Shaping a nanobody against an actinomycete toxin

A tryptophan sits on a strand near the start of this target, a toxin from Actinomycetes, just ahead of a helix bearing a lysine and a leucine. The binder designed against it is a nanobody. All structures and binding effects described here are computed, not measured.

Target sequence: MTEPYAIAWTPTAKRALTRLPEKVATAAGEFIYGPLAENPHRVGKALRFELEGLHSARRGDYRVIYRLSDVVTVTAIEHRADVYR

Starting nanobody: QVQLVESGGGLVQPGGSLRLSCAASGFYFRQYAMNWVRQPPGKGLEWVSAISGVDKDTYYADSVEGRFTIIRDNDKKMVYLQMTSLKTEDTAVYYCARVRGAFLPPRIDRIKPEGQGTQVTVSS

The two are predicted to dock like this:
């Protein structure tokens, strides 16, 4: 039985989450603690060059940027600006 | 099957101290923020404190800040509430509760106790 990854948050990622609309923040949390935690290698892709060591997982209106070690460390959440219009 | 077992309550005089414990099993403990909530006699649930899973960020209700300390042990799957300077208004049944994905102070209406709780009585 495979235990899902534990989730850590950088201060920047915590602030990003507090600025999201509540529904988007809820959806991001469900994704992060569900599919992302269960299979971080599969649900996202490794980034390259100056972002090497980071991964990105896209979910509709937002992307989760994370570092993968023995835990998943969320470093950023990017939300598309056109959602606010 | 999820289990949360609270213990450590008792009768104490005002100004006294107690340490509550919560033993968790049946879920991936590090994925959850753990909370203490309490139910005073004849009243509804009141949120007391929270601690996040990996980062162990702590949060307290204004009424207990500076007097209570929440601690978690992820290896033993335990949560503790160290209570000091106890007041009669701290009398309640105390429950631990889990919330996934929360790292803001949780909303009390989103928290459901899953154990039987432990009675704390502060009386002269």
């Amino acid at each position: 039985m495979t235990e899902p990854y534990a989730i850590a948050w950088t201060p920047t990622a915590k602030r990003a989450l507090t600025r999201l609309p509540e529904k988007v923040a809820t959806a991001a949390g469900e994704f992060i603690y569900g599919p992302l935690a269960e299979n971080p290698h599969r649900v996202g892709k490794a980034l390259r060059f100056e972002l090497e060591g980071l991964h990105s997982a896209r979910r509709g209106d937002y992307r989760v940027i994370y570092r993968l070690s023995d835990v998943v460390t969320v470093t950023a959440i990017e939300h598309r600006a056109d959602v606010y219009r | 099957q999820v289990q949360l077992v609270e213990s450590g309550g008792g009768l104490v005089q005002p100004g006294g101290s107690l340490r509550l414990s919560c033993a968790a099993s049946g879920f991936y403990f590090r994925q959850y923020a753990m909370n203490w909530v309490r139910q005073p006699p004849g009243k509804g649930l009141e949120w007391v404190s929270a601690i996040s899973g990996v980062d162990k960020d702590t949060y307290y209700a204004d009424s207990v800040e500076g007097r209570f300390t929440i601690i978690r042990d992820n290896d033993k799957k335990m949560v503790y509430l160290q209570m000091t300077s106890l007041k009669t208004e701290d009398t309640a049944v105390y429950y631990c509760a889990r919330v996934r994905g929360a790292f803001l102070p949780p909303r009390i209406d989103r928290i459901k106790p899953e154990g039987q709780g432990t009675q704390v009585t502060v009386s002269s």

Numbering runs sequentially along each chain, not by an antibody scheme. At the outset, nanobody Y28, R30, Q31, V54 and D55 line the target from E3 to that tryptophan, W9. Nanobody R100 meets target Y33, while D57 and R107 form salt bridges with target K14 and E22, respectively. Each step modifies the best nanobody so far, called the reference, and is compared with it.

Step 1, Y28V, ranks worse. The tyrosine lies against target E3 and P4, whereas the valine variant cannot be placed on the target with confidence. Aromatic rings stack well on proline, and a short, branched valine probably cannot supply that surface.

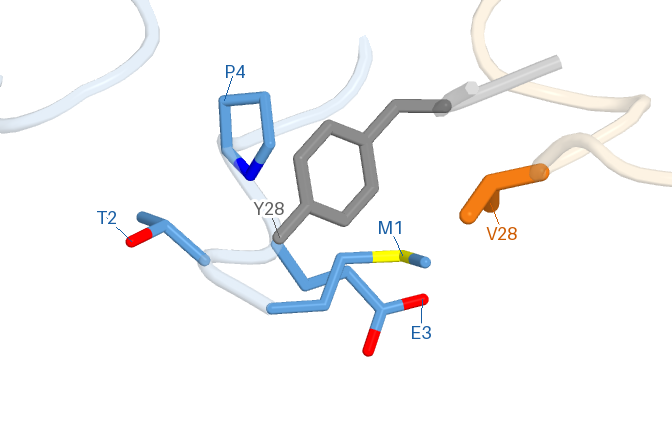
Y28V beside target E3 and P4, with the old side chain gray, the new one orange and target residues blue. These views use one predicted model apiece and draw its polar contacts as dashes; the text follows the consensus of the predictions, so the two can differ.

Step 2, D57W+G101L+F103L, leaves predicted binding about the same. W57 trades the salt bridge for packing on target P11 and K14 and a hydrogen bond to the W9 backbone. L101 reaches target G29, L103 meets L17 and T18, and nanobody Y59 gains a hydrogen bond to K14. Losing the salt bridge, and the contact of nanobody V54 with target I7, may offset these gains.

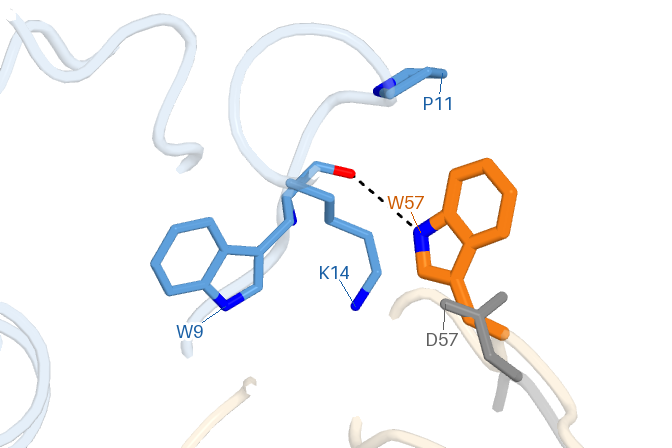
D57W with target W9, P11 and K14.

Step 3, L104R, also ranks level with the reference. The leucine only grazes target T18, so there may be little to lose, though the arginine variant's placement is too uncertain to interpret.

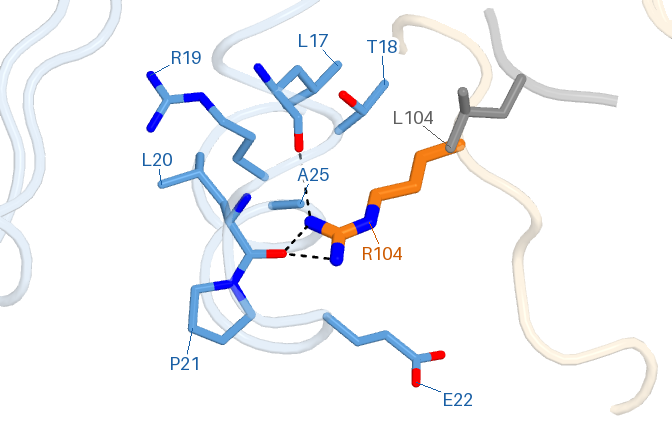
L104R with target L17, T18 and E22.

In step 4, S52T+D55E+G101F is computed to be roughly neutral. T52 makes no lasting contact, and E55 keeps the hydrogen bond to the target's W9 backbone. Where glycine only brushed target Y33, F101 rests against W9, L17, G29 and Y33. The contacts do not explain why this extra packing brings no gain.

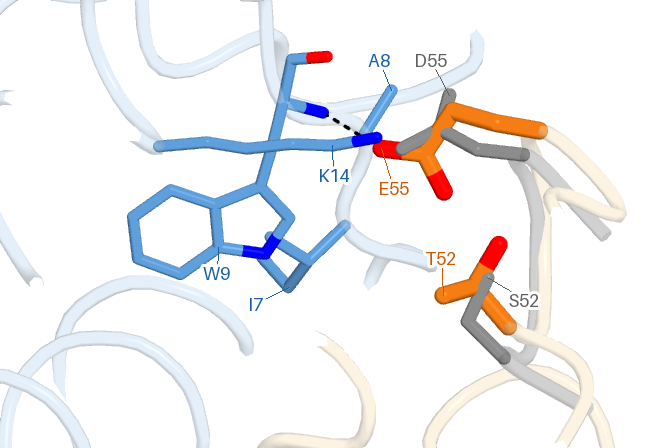
D55E and S52T with target I7, A8, W9 and K14.

Step 5, Y28V+R100I+F103Y, is predicted to impair binding, and no reliable complex emerges. It removes R100, which packs against target Y33 and hydrogen-bonds to its backbone. However, Y28V is unfavorable alone, so the other substitutions cannot be judged.

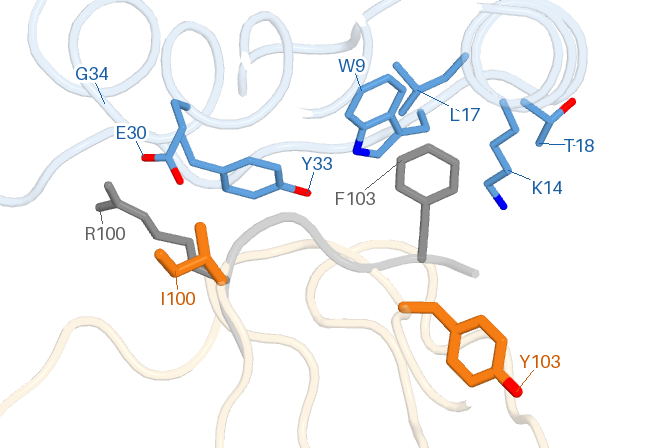
R100I and F103Y laid onto the earlier design's pose, near target W9, K14, L17 and Y33.

Step 6, Y28M+R30V+D57E, ranks worse. It alters the residues touching target E3 and P4, A6, and K14, and leaves the binding mode uncertain. Losing the ring at position 28 again is one plausible cause.

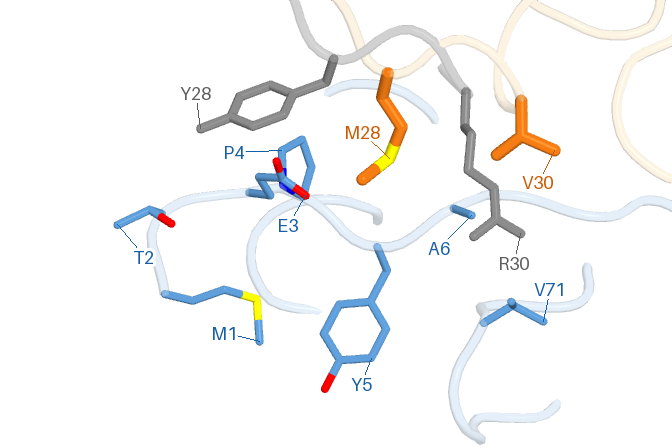
Y28M and R30V with target E3, P4, A6 and V71.

Step 7, Y28F+G101I+F103W, ranks better and becomes the reference. F28 preserves the packing on target E3 and P4, suggesting that the tyrosine hydroxyl is dispensable. I101 now touches target W9, L17 and Y33. Where F103 had no stable contact, W103 lies against target W9, K14 and L17 and hydrogen-bonds to the K14 backbone. Nanobody Y59 gains a hydrogen bond to K14, while R100 loses its bond to the Y33 backbone.

Tryptophan offers both a broad nonpolar face and an NH donor, which phenylalanine lacks. Together with isoleucine it plausibly covers the target's hydrophobic patch, although no substitution can take the credit alone.

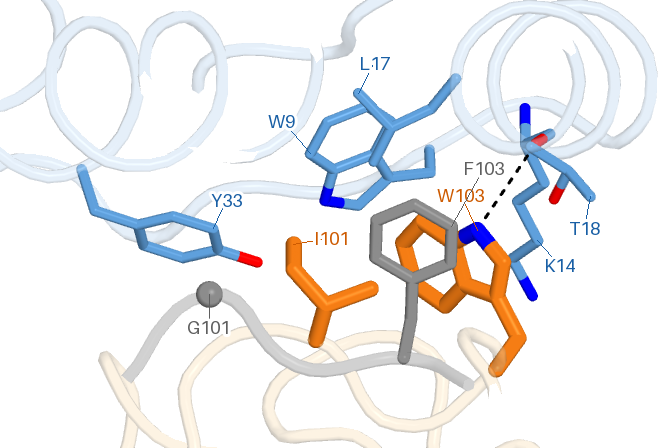
F103W and G101I with target W9, K14, L17 and Y33.

With F28L+R30Y+R100G in step 8, predicted binding is far weaker. The ring against target P4 and the arginine against Y33 disappear together, and the variant has no dependable pose. R30 only skims target A6 and V71 in the reference, so the other two losses seem likelier causes.

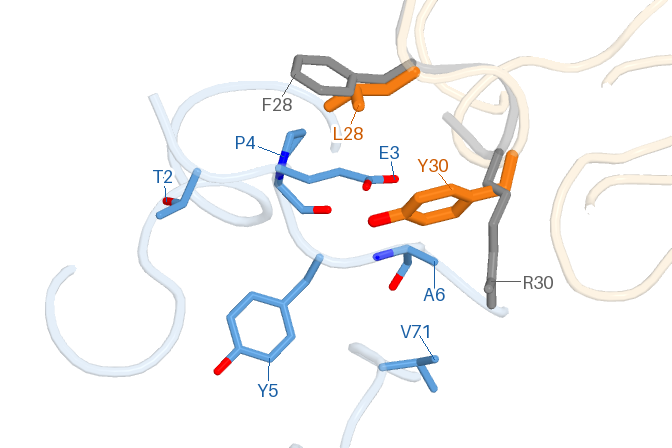
R30Y and F28L laid onto the earlier design's pose, near target E3, P4, A6 and V71.

Step 9, G53S, ranks about the same and is not kept. Serine adds a faint contact with target I7 where glycine had none, while nanobody D55 loses its packing on A8, perhaps an even trade.

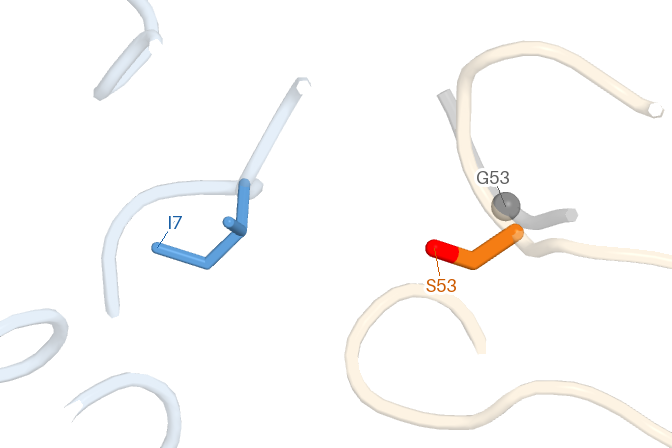
G53S beside target I7.

Step 10, D55I+D57Q+L104Y, is computed to be strongly unfavorable. In the reference, D55 hydrogen-bonds to the target's W9 backbone, D57 pairs with K14, and L104 rests on T18. The variant cannot be positioned reliably, but removing both negative charges near a lysine is a reasonable suspect.

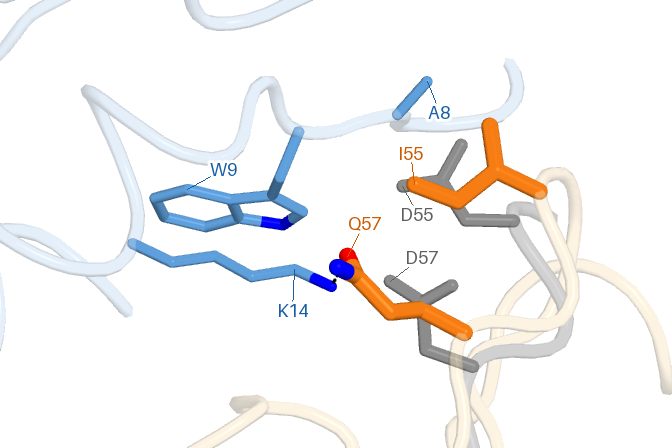
D55I and D57Q with target A8, W9 and K14.

Step 11, F28I+R30N+V54I, ranks far worse, with no trustworthy arrangement to inspect. Position 28 again loses its ring. V54 fits against target A6 and I7, where a larger isoleucine might crowd the strand, but these effects cannot be separated.

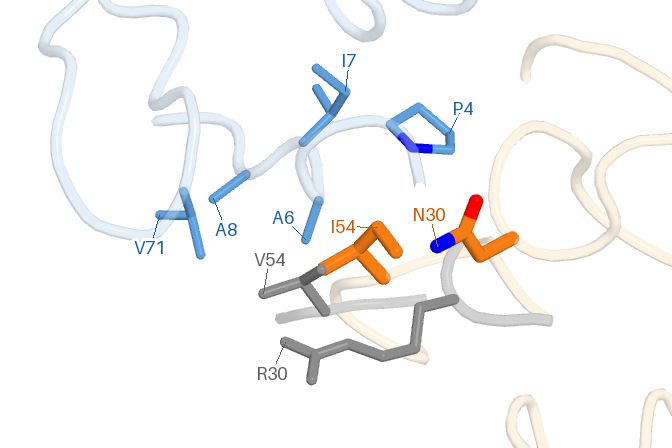
V54I and R30N with target A6, I7, A8 and V71.

In step 12, Y59F+I101V+R110K weakens predicted binding. Without its hydroxyl, F59 cannot hydrogen-bond to target K14. V101, a carbon smaller, keeps target L17 but loses W9 and Y33. K110 scarcely reaches target E22, with which arginine formed a salt bridge. Each substitution looks conservative, yet each gives up an interaction.

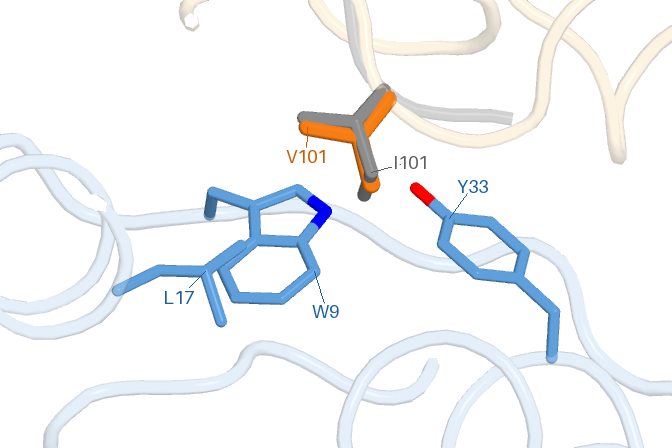
I101V with target W9, L17 and Y33.

Step 13, D55E+K56L+P106K, is predicted to improve binding, and all three are carried forward. Position 55 exchanges its contacts with target A8 and W9 for packing and a salt bridge with K14, plausibly through glutamate's longer reach. Positions 56 and 106 make no consistent contact before or after. The new charge pair is an appealing explanation, but D55E was also part of the neutral step 4, so its surroundings or companions may matter.

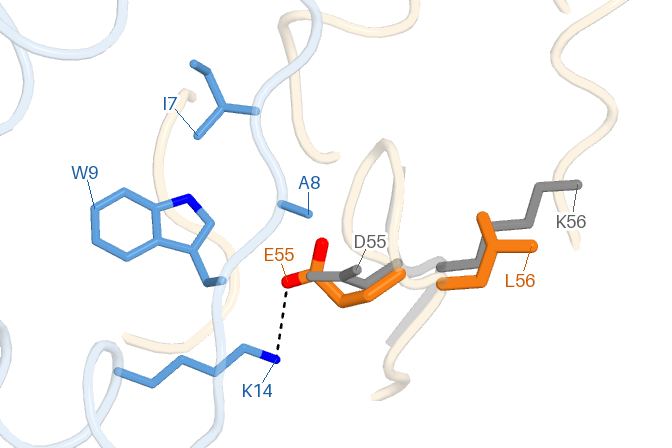
D55E and K56L with target A8, W9 and K14.

Step 14, S52T, ranks better and joins the reference. Serine made no lasting contact, and threonine only brushes target K14, which hardly explains the gain. Its extra methyl group may steady the neighboring loop in a way that brought no net benefit in step 4.

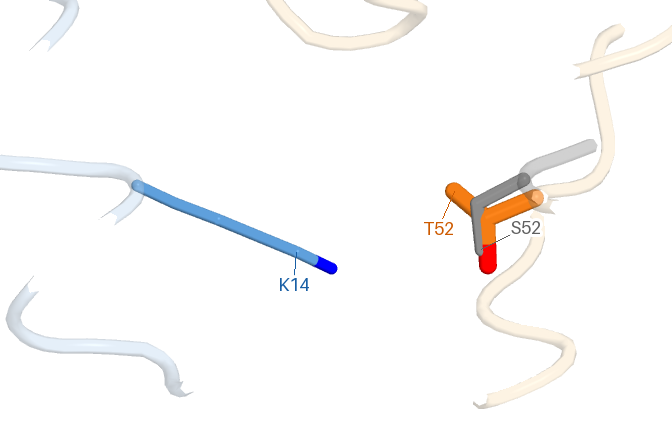
S52T beside target K14.

Step 15, R100Y+W103Y+L104F, makes predicted binding much weaker and leaves the pose unresolved. It replaces R100 against target Y33, W103 against W9, K14 and L17, and L104 against L17 and T18. All the newcomers are aromatic, which suggests that this patch needs particular shapes and hydrogen-bond geometry as well as nonpolar surface.

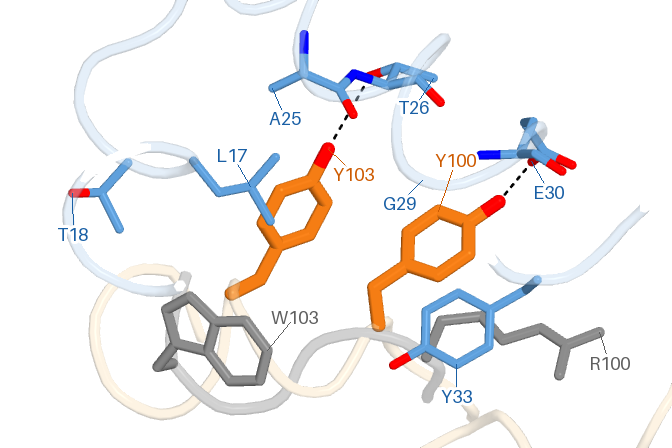
W103Y and R100Y with target L17, T18, G29 and Y33.

Step 16, G53S+R107Y, is computed to be favorable and is kept. R107 no longer holds its original salt bridge in the reference, and Y107 makes only glancing contact with target T26 and G29, as S53 does with I7. The larger change is next door, where nanobody K106 now packs and forms a salt bridge with target E22 and hydrogen-bonds to T26. Since G53S alone was neutral earlier, the tyrosine may be repositioning this loop, though that comparison involved a different reference.

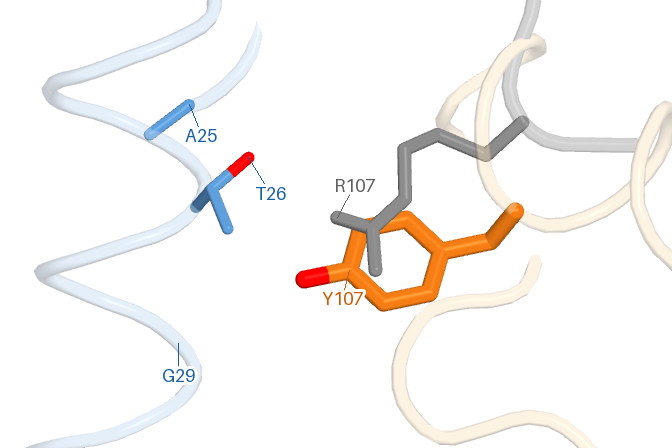
R107Y with target A25, T26 and G29.

The best design overall is that of step 16, which carries Y28F+S52T+G53S+D55E+K56L+G101I+F103W+P106K+R107Y. It ranks far better than the start, and its interface is predicted with confidence.

Final nanobody: QVQLVESGGGLVQPGGSLRLSCAASGFFFRQYAMNWVRQPPGKGLEWVSAITSVELDTYYADSVEGRFTIIRDNDKKMVYLQMTSLKTEDTAVYYCARVRIAWLPKYIDRIKPEGQGTQVTVSS

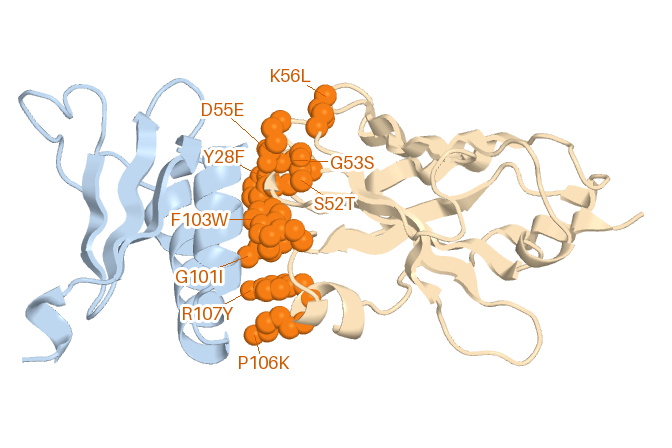
The whole final complex, with the target pale blue, the nanobody pale orange and side chains that differ from the start as orange spheres.

The predictions favor a binder that covers target W9, L17 and Y33 with well-fitted nonpolar side chains: isoleucine at 101 and tryptophan at 103, flanked by R100 and L104. They also favor an aromatic ring at 28 against target E3 and P4, with a compact valine retained at 54 along the strand. Around target K14, the preferred partners are acids at 55 and 57 and a tyrosine hydroxyl at 59, with threonine at 52 nearby. Target E22 appears to suit a positive partner, here K106 with Y107 beside it.

The predictions argue against a nonaromatic residue at 28, since every variant with one ranks lower. On the less direct evidence of combined substitutions, they also discourage removing both acids near target K14, trimming side chains at 59 and 101, and replacing R100, W103 and L104 together. Extra contacts alone do not reliably improve predicted binding, and the favored design adds its hydrophobic packing while keeping the target's K14 and E22 paired with opposite charges.